# Side-chain substitutions in a minibinder against Cas2

A tyrosine on a helix of the CRISPR-associated protein Cas2, from Bacillales, offers its aromatic ring to a 91-residue minibinder, amid a site rich in charged and polar side chains. All structures and effects on binding described here come from a structure prediction model, not from experiment.

Target sequence: MNRVAVITVGKTHSGKTTFAKALERQLANAIVVDQDNHAEILKTYYPVLVPKEGANAIKYALTQTIVDHAVDQTDCHVISCNANRNRQGRLKLLDFYRSKGFTTILVNFDMADELLETRIDQSGRDTSILRTVSSFHDVLKRQQAESIDNPGVTPTPDEADYLIHVANEQQVEAAISDIIIIASRGNGS

Starting binder: QLPPEVRAVVEAYREAAEAALAERGIENVTVNAQSFLADLDDEDDAVEVPDLPDPDGPDVDTLIADPARGISIPFRSEDGTLWVLQITARQ

Co-folded model of the target and the binder:
Amino acid sequence: MNRVAVITVGKTHSGKTTFAKALERQLANAIVVDQDNHAEILKTYYPVLVPKEGANAIKYALTQTIVDHAVDQTDCHVISCNANRNRQGRLKLLDFYRSKGFTTILVNFDMADELLETRIDQSGRDTSILRTVSSFHDVLKRQQAESIDNPGVTPTPDEADYLIHVANEQQVEAAISDIIIIASRGNGS
Amino acid sequence: QLPPEVRAVVEAYREAAEAALAERGIENVTVNAQSFLADLDDEDDAVEVPDLPDPDGPDVDTLIADPARGISIPFRSEDGTLWVLQITARQ
């Protein structure tokens, strides 16, 4: 069996959660680990334990407990569904799974600029919320420049055993198929 | 057995908190540090995680308001590990 750790990389609302759920349904014996789900559980059932300010340490502890159980007590694949845009933190996470014998797969979600521009044009949002620029297109242009200036946000092929890019919904099924093939490889790989 | 970098941060925050709270009769400051394999860009957390801890120490006003509950301060060590300091106190 070839255990895989699938690590999503991408901005909020880039499709990571939808992808992770679709992969979980198609990849046998896999779980999705998503810190936002743990935050929701804590807020719903244990709100007194959720800090008003600062880091949500109990969420991180809960997440680590679930990960440790899956890694050490089962033979599940793990789908780590989070932003993972900080390179140092991402490399520590990848090193952890590699040290546990997992094949590591990065799935990078990169929404095309044309799609973001289309969404801005279709939103009809009032520009009165903008303080320093006159349009949401100017905000997008600034974000594009910032992405160019922060190369560590985007993963490189040397970080993991596999790097898959997903830029649109048409690429999702191909990415899932590739991951299933990787996971189905025996010890002969 | 904290890495030297983390121990230095813990000691600095403990000293700053002890000095500030002593004027108010609040003693028994505890600083605990835990490390996590956590995503630093999590959507739930609206907390900026600086590369260096605040040199002025912890938010004393928040700590005074509820010393037993305390405050929770994230920082990233040089190797990329996320650390969270829990600072509490009692009278």

At the start, binder strand residues Phe36, Leu82 and Val84 gather around that tyrosine, target Tyr60. An acidic binder loop, from Asp39 to Asp45, reaches target Gln35, Lys59 and their neighbours. Each variant is made from and compared with the baseline, the best design so far.

## T62H + R76Y

T62H + R76Y ranks about level with the baseline and is not kept. On the binder's second helix, His62 rests against target Glu53, which threonine only grazes. On its second strand, Tyr76 trades arginine's hydrogen bond to target Asn86 for added packing against Gly89. Gains and losses may cancel.

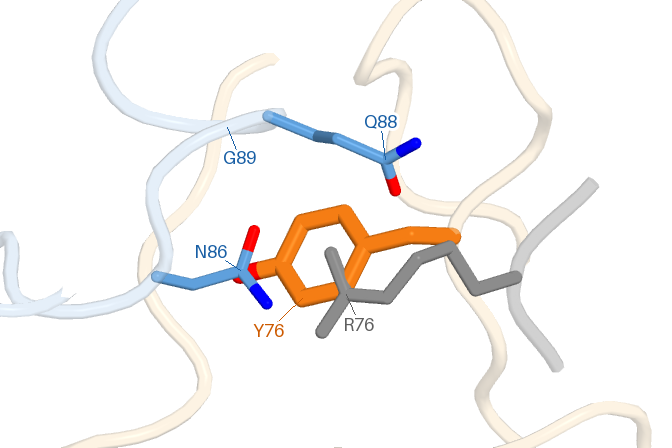
R76Y, with the old side chain in gray, the new one in orange, and target Asn86, Gln88 and Gly89 in blue. Here and below, any dashes link polar atoms that lie close in one sampled model; a bond that most other predictions lack is treated as absent in the text.

## E43D + E78W

The loop pair E43D + E78W is predicted to be harmless but no improvement, so the baseline stands. Asp43 keeps the hydrogen bond to target Thr12 and adds a salt bridge with Arg125, yet remains near the like-charged target Asp36. Trp78 loses the backbone hydrogen bond to target Gln88.

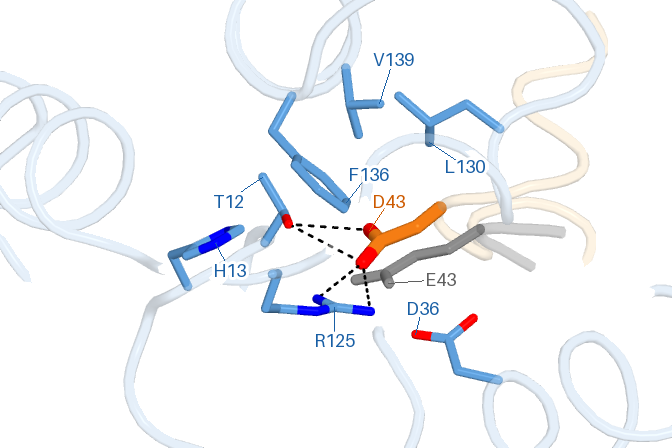
E43D among target Thr12, Asp36, Arg125 and Phe136.

## A46G + D59F

With A46G + D59F, predicted affinity increases, and both substitutions are carried forward. Phe59, on the second helix, finds no lasting partner but removes a negative charge near target Glu53. Gly46 brushes target Thr132 and Arg142, and binder Ser72 gains a backbone hydrogen bond with target Ala55. Reduced repulsion or a more flexible loop could be responsible.

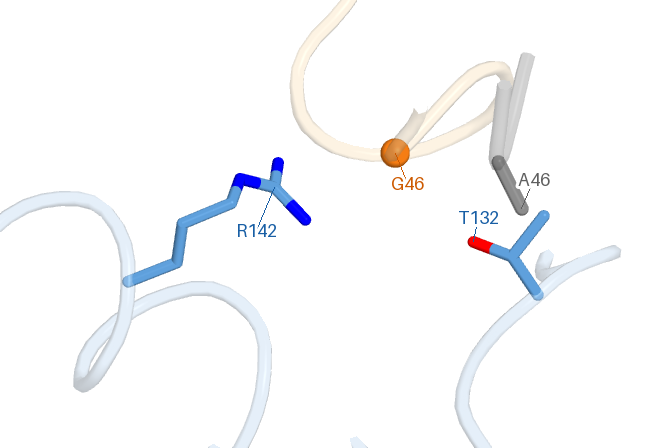
A46G beside target Thr132 and Arg142.

## L37Y + R76E

L37Y + R76E ranks far worse and is discarded. In the baseline, loop residue Leu37 nestles against target Lys92, Leu93 and Phe96, while binder Arg76 hydrogen-bonds to target Asn86. The variant cannot be placed reliably, so contacts cannot show whether the larger, more polar ring or the charge reversal is at fault.

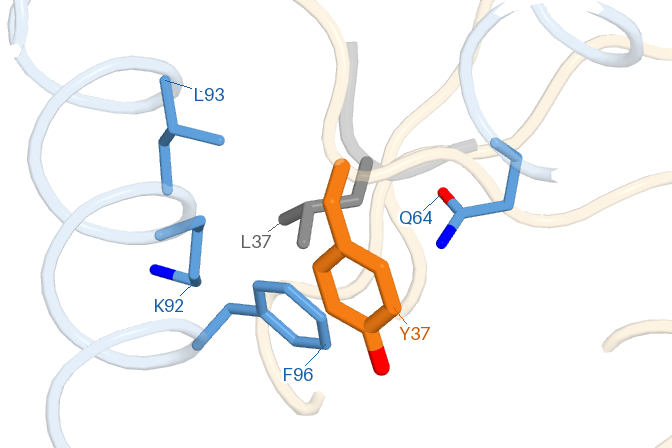
L37Y with target Gln64, Lys92, Leu93 and Phe96.

## L37F + D79N

L37F + D79N is predicted to be harmful and is dropped. Of leucine's partners, Phe37 retains only target Phe96, and the neutral Asn79 gives up a loop salt bridge with target Lys92. Both substitutions loosen contact with that lysine, which may explain the decline.

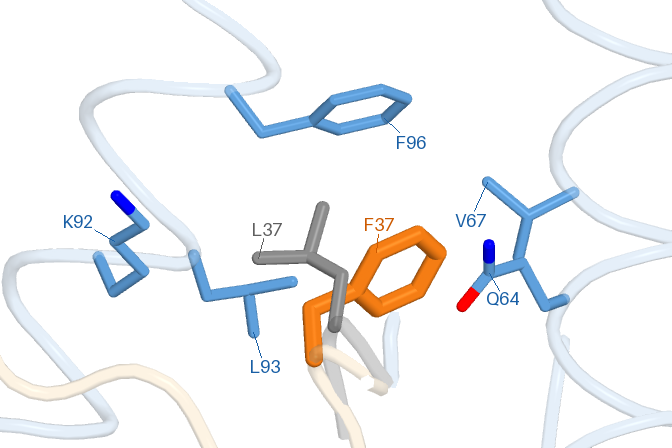
L37F near target Gln64, Lys92, Leu93 and Phe96.

## D44F + F59D

For D44F + F59D, predicted affinity decreases, leaving the baseline unchanged. Phe44 exchanges salt bridges with target Lys59 and Arg131 for a backbone hydrogen bond to Arg131 and packing that includes Ile129, Leu130 and Phe136. The ring may fit awkwardly, or restoring the charge at binder position 59 may cost something, although that residue has no stable contact.

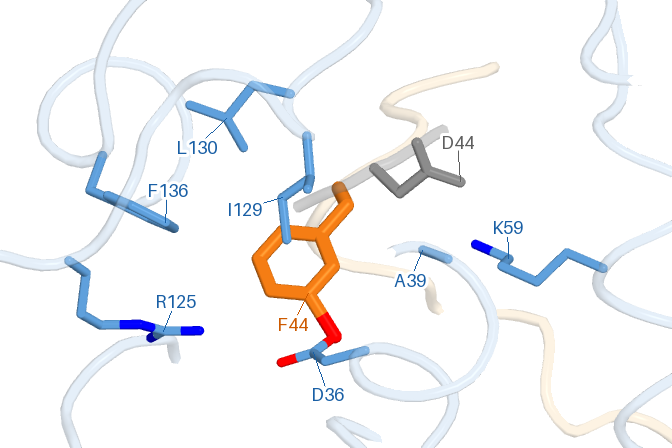
D44F among target Lys59, Arg125, Ile129, Leu130 and Phe136.

## R76K + V84E

The variant R76K + V84E ranks far below the baseline and is set aside. Val84, on the third strand, covers target Ala55, Ala57 and Tyr60, whereas glutamate hardly reaches Ala57. A carboxylate probably suits this nonpolar patch poorly. Lys76 also loses the hydrogen bond to target Asn86, so the blame cannot be assigned.

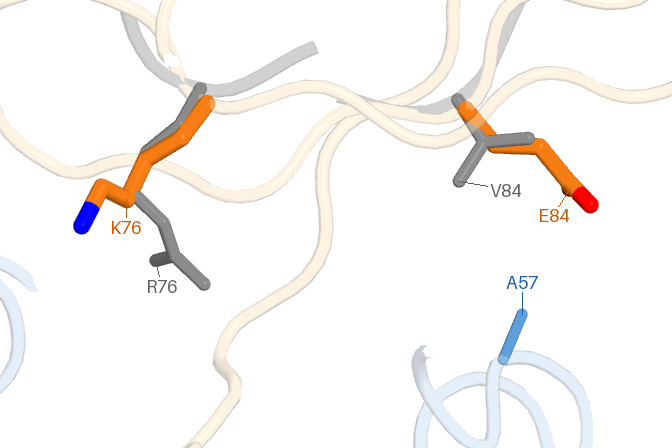
V84E and R76K with target Ala57, the old binder laid onto the new pose.

## F36L + V84I

F36L + V84I ranks worse and is not retained. On the first strand, Phe36 spans target Ala57, Tyr60 and Ala61, while leucine reaches only the tyrosine. Ile84 loses target Ala55. Both new residues are hydrophobic, suggesting that this patch also selects for shape.

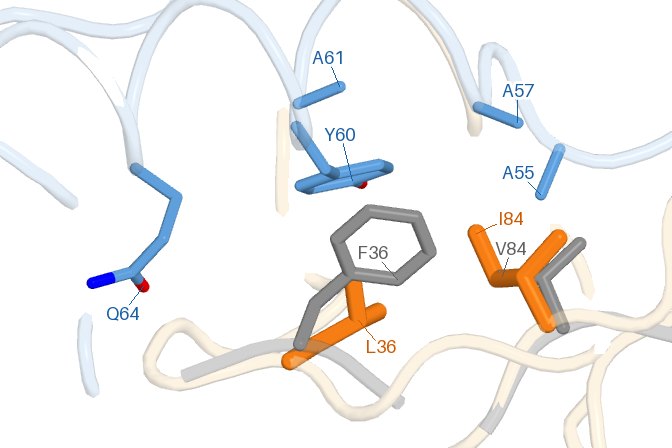
V84I and F36L against target Ala55, Ala57, Tyr60 and Ala61.

## R76V + D79G

R76V + D79G is predicted to be very harmful, and the baseline holds. Valine cannot supply arginine's hydrogen bond to target Asn86, and glycine has no side chain to pair with target Lys92. The backbone bond between binder Ser72 and target Ala55 also disappears, so the disturbance seems to spread.

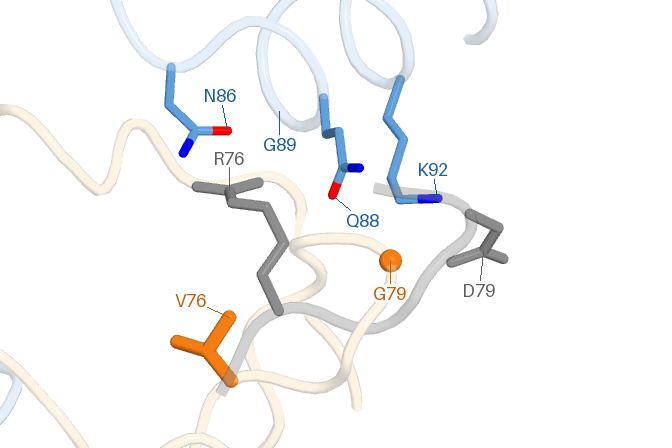
R76V and D79G near target Asn86, Gln88, Gly89 and Lys92.

## D44I + V60I

D44I + V60I ranks better and becomes the baseline. Ile44 gives up aspartate's salt bridges, lies against target Asp36, Ala39, Glu40 and Ile129, and hydrogen-bonds through its backbone to target Asp36 and Arg131. A neutral side chain smaller than phenylalanine may suit this partly acidic surface. Binder position 60, on the second helix, has no persistent contact before or after, making D44I the likelier, though unproven, contributor.

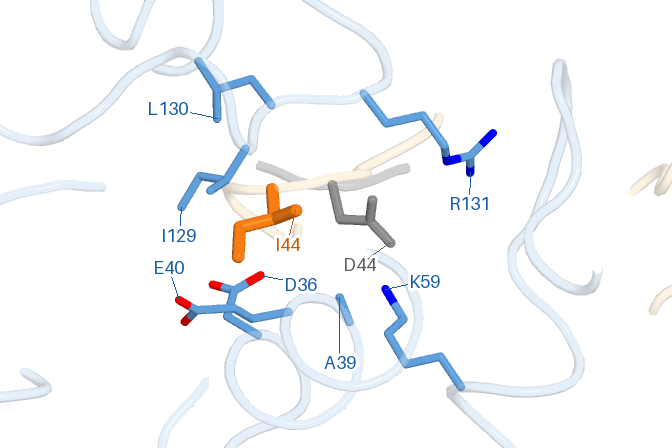
D44I among target Asp36, Ala39, Glu40, Ile129 and Arg131.

## L40A

The single substitution L40A is predicted to be helpful and is kept. Leu40, in the acidic loop, leans on target Tyr60, whereas alanine scarcely meets it. Lost packing does not explain a gain, though the smaller residue might relieve crowding.

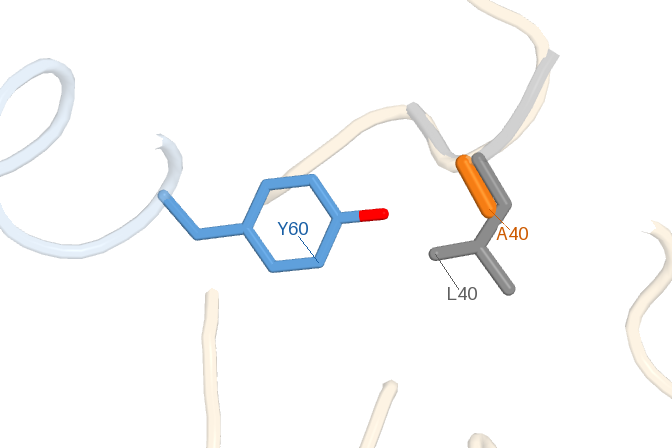
L40A beside target Tyr60.

## D39N + G46D

With D39N + G46D, predicted affinity decreases, and neither loop substitution is adopted. Asn39 loses the hydrogen bond to the backbone of target Ala83. Asp46 loses glycine's backbone bond to target Arg142 and brings a negative charge near Glu146. Binder Asp41 also forfeits its salt bridges with target Arg85 and Arg142, suggesting a less favorable seating of the loop.

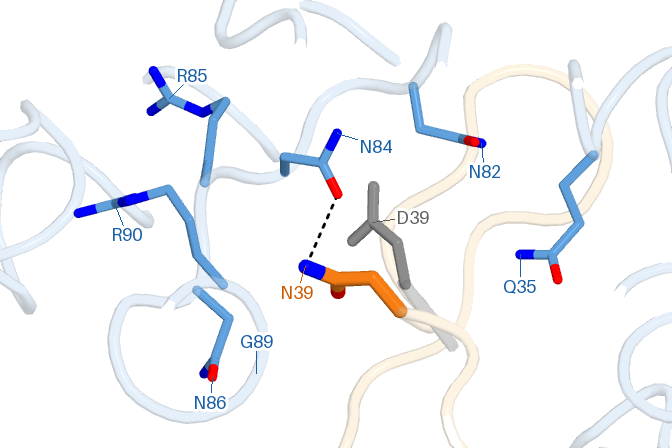
D39N with target Gln35, Asn82, Asn84 and Arg85.

## R69W + V84I

R69W + V84I ranks far worse and is rejected. Loop residue Arg69 hydrogen-bonds to the backbone of target Val48, while tryptophan finds no stable partner. Ile84 loses target Ala57, the binder shifts, and its Leu37 parts from target Lys92 and Leu93. The arginine may help hold the binder in register, but its effect is not isolated.

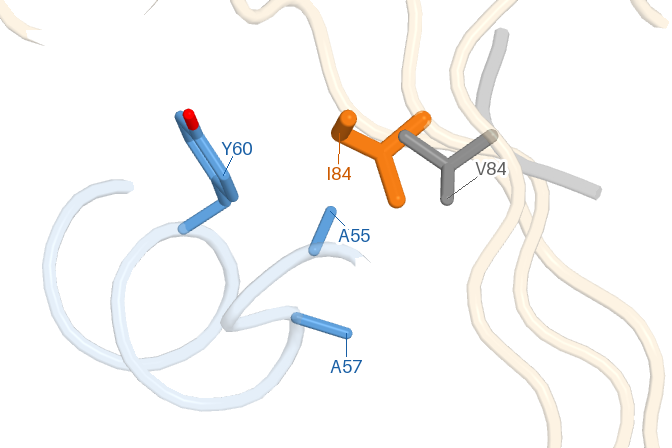
V84I against target Ala55, Ala57 and Tyr60.

## D41V + V84L

D41V + V84L sharply decreases predicted affinity, so the baseline remains. Loop residue Asp41 forms salt bridges with target Arg85 and Arg142 and a hydrogen bond to Gln143, none of which a valine side chain can make. Leu84 keeps the old partners, although binder Phe36 loses target Ala57. The missing charge is the more evident cause, but added bulk may contribute.

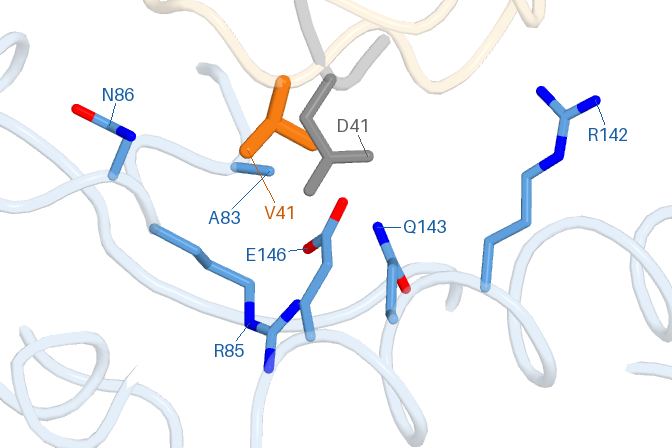
D41V among target Arg85, Arg142, Gln143 and Glu146.

## E48S + P74I

E48S + P74I is predicted to be strongly harmful and is not carried forward. In the baseline, loop residue Glu48 lies against target Arg142, and Pro74 of the binder's second strand sits on target Ala55. No trustworthy arrangement emerges for the variant, leaving the cause unresolved.

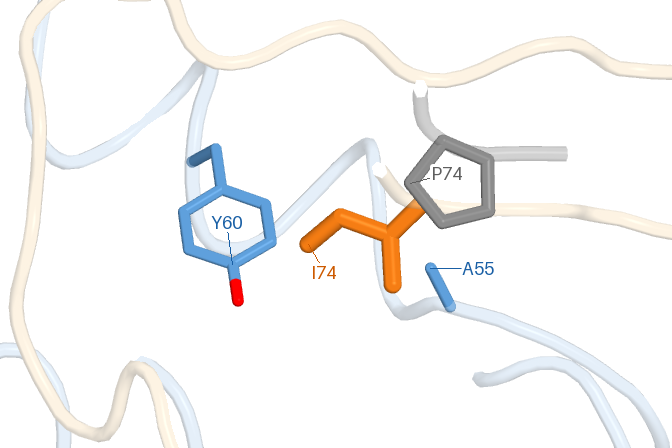
P74I near target Ala55 and Tyr60.

## L40A + D44I + A46G + D59F + V60I

The best design combines these substitutions and ranks far better than the start, with a confidently predicted interface.

Final binder: QLPPEVRAVVEAYREAAEAALAERGIENVTVNAQSFLADADDEIDGVEVPDLPDPDGPFIDTLIADPARGISIPFRSEDGTLWVLQITARQ

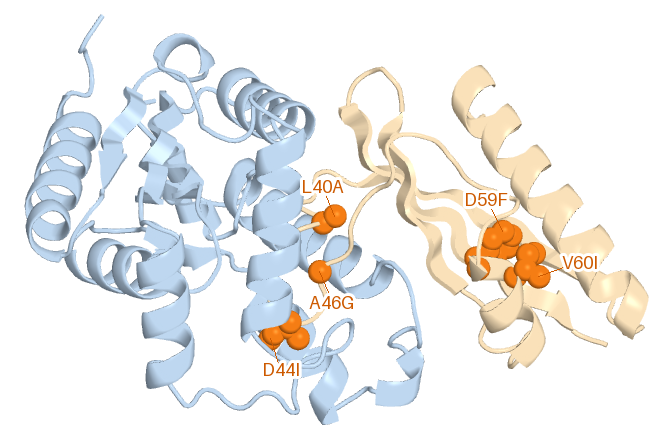
The final complex, with the target in pale blue, the binder in pale orange and side chains that differ from the start as orange spheres.

The predictions favor a closely fitted nonpolar surface over target Ala55, Ala57 and Tyr60, supplied by binder Phe36, Pro74, Leu82 and Val84, with binder Leu37 against target Leu93 and Phe96. Around it, they favor specific polar partners: binder Asp41 for target Arg85 and Arg142, binder Asp79 for target Lys92, and binder Asp39 and Arg69 for the target backbone. Binder position 76 appears to need enough reach to meet target Asn86, as arginine and tyrosine do.

In the binder's acidic loop, the preferred designs have small residues at positions 40 and 46 and isoleucine at 44. They also lack the helix aspartate that starts near target Glu53. Variants rank lower when they carry an aromatic ring at binder position 37, replace Val84, remove the charge of Asp41 or Asp79, or put an acid near target Glu146. Only L40A is tested alone, so the other preferences are inferred from paired substitutions and their modelled contacts.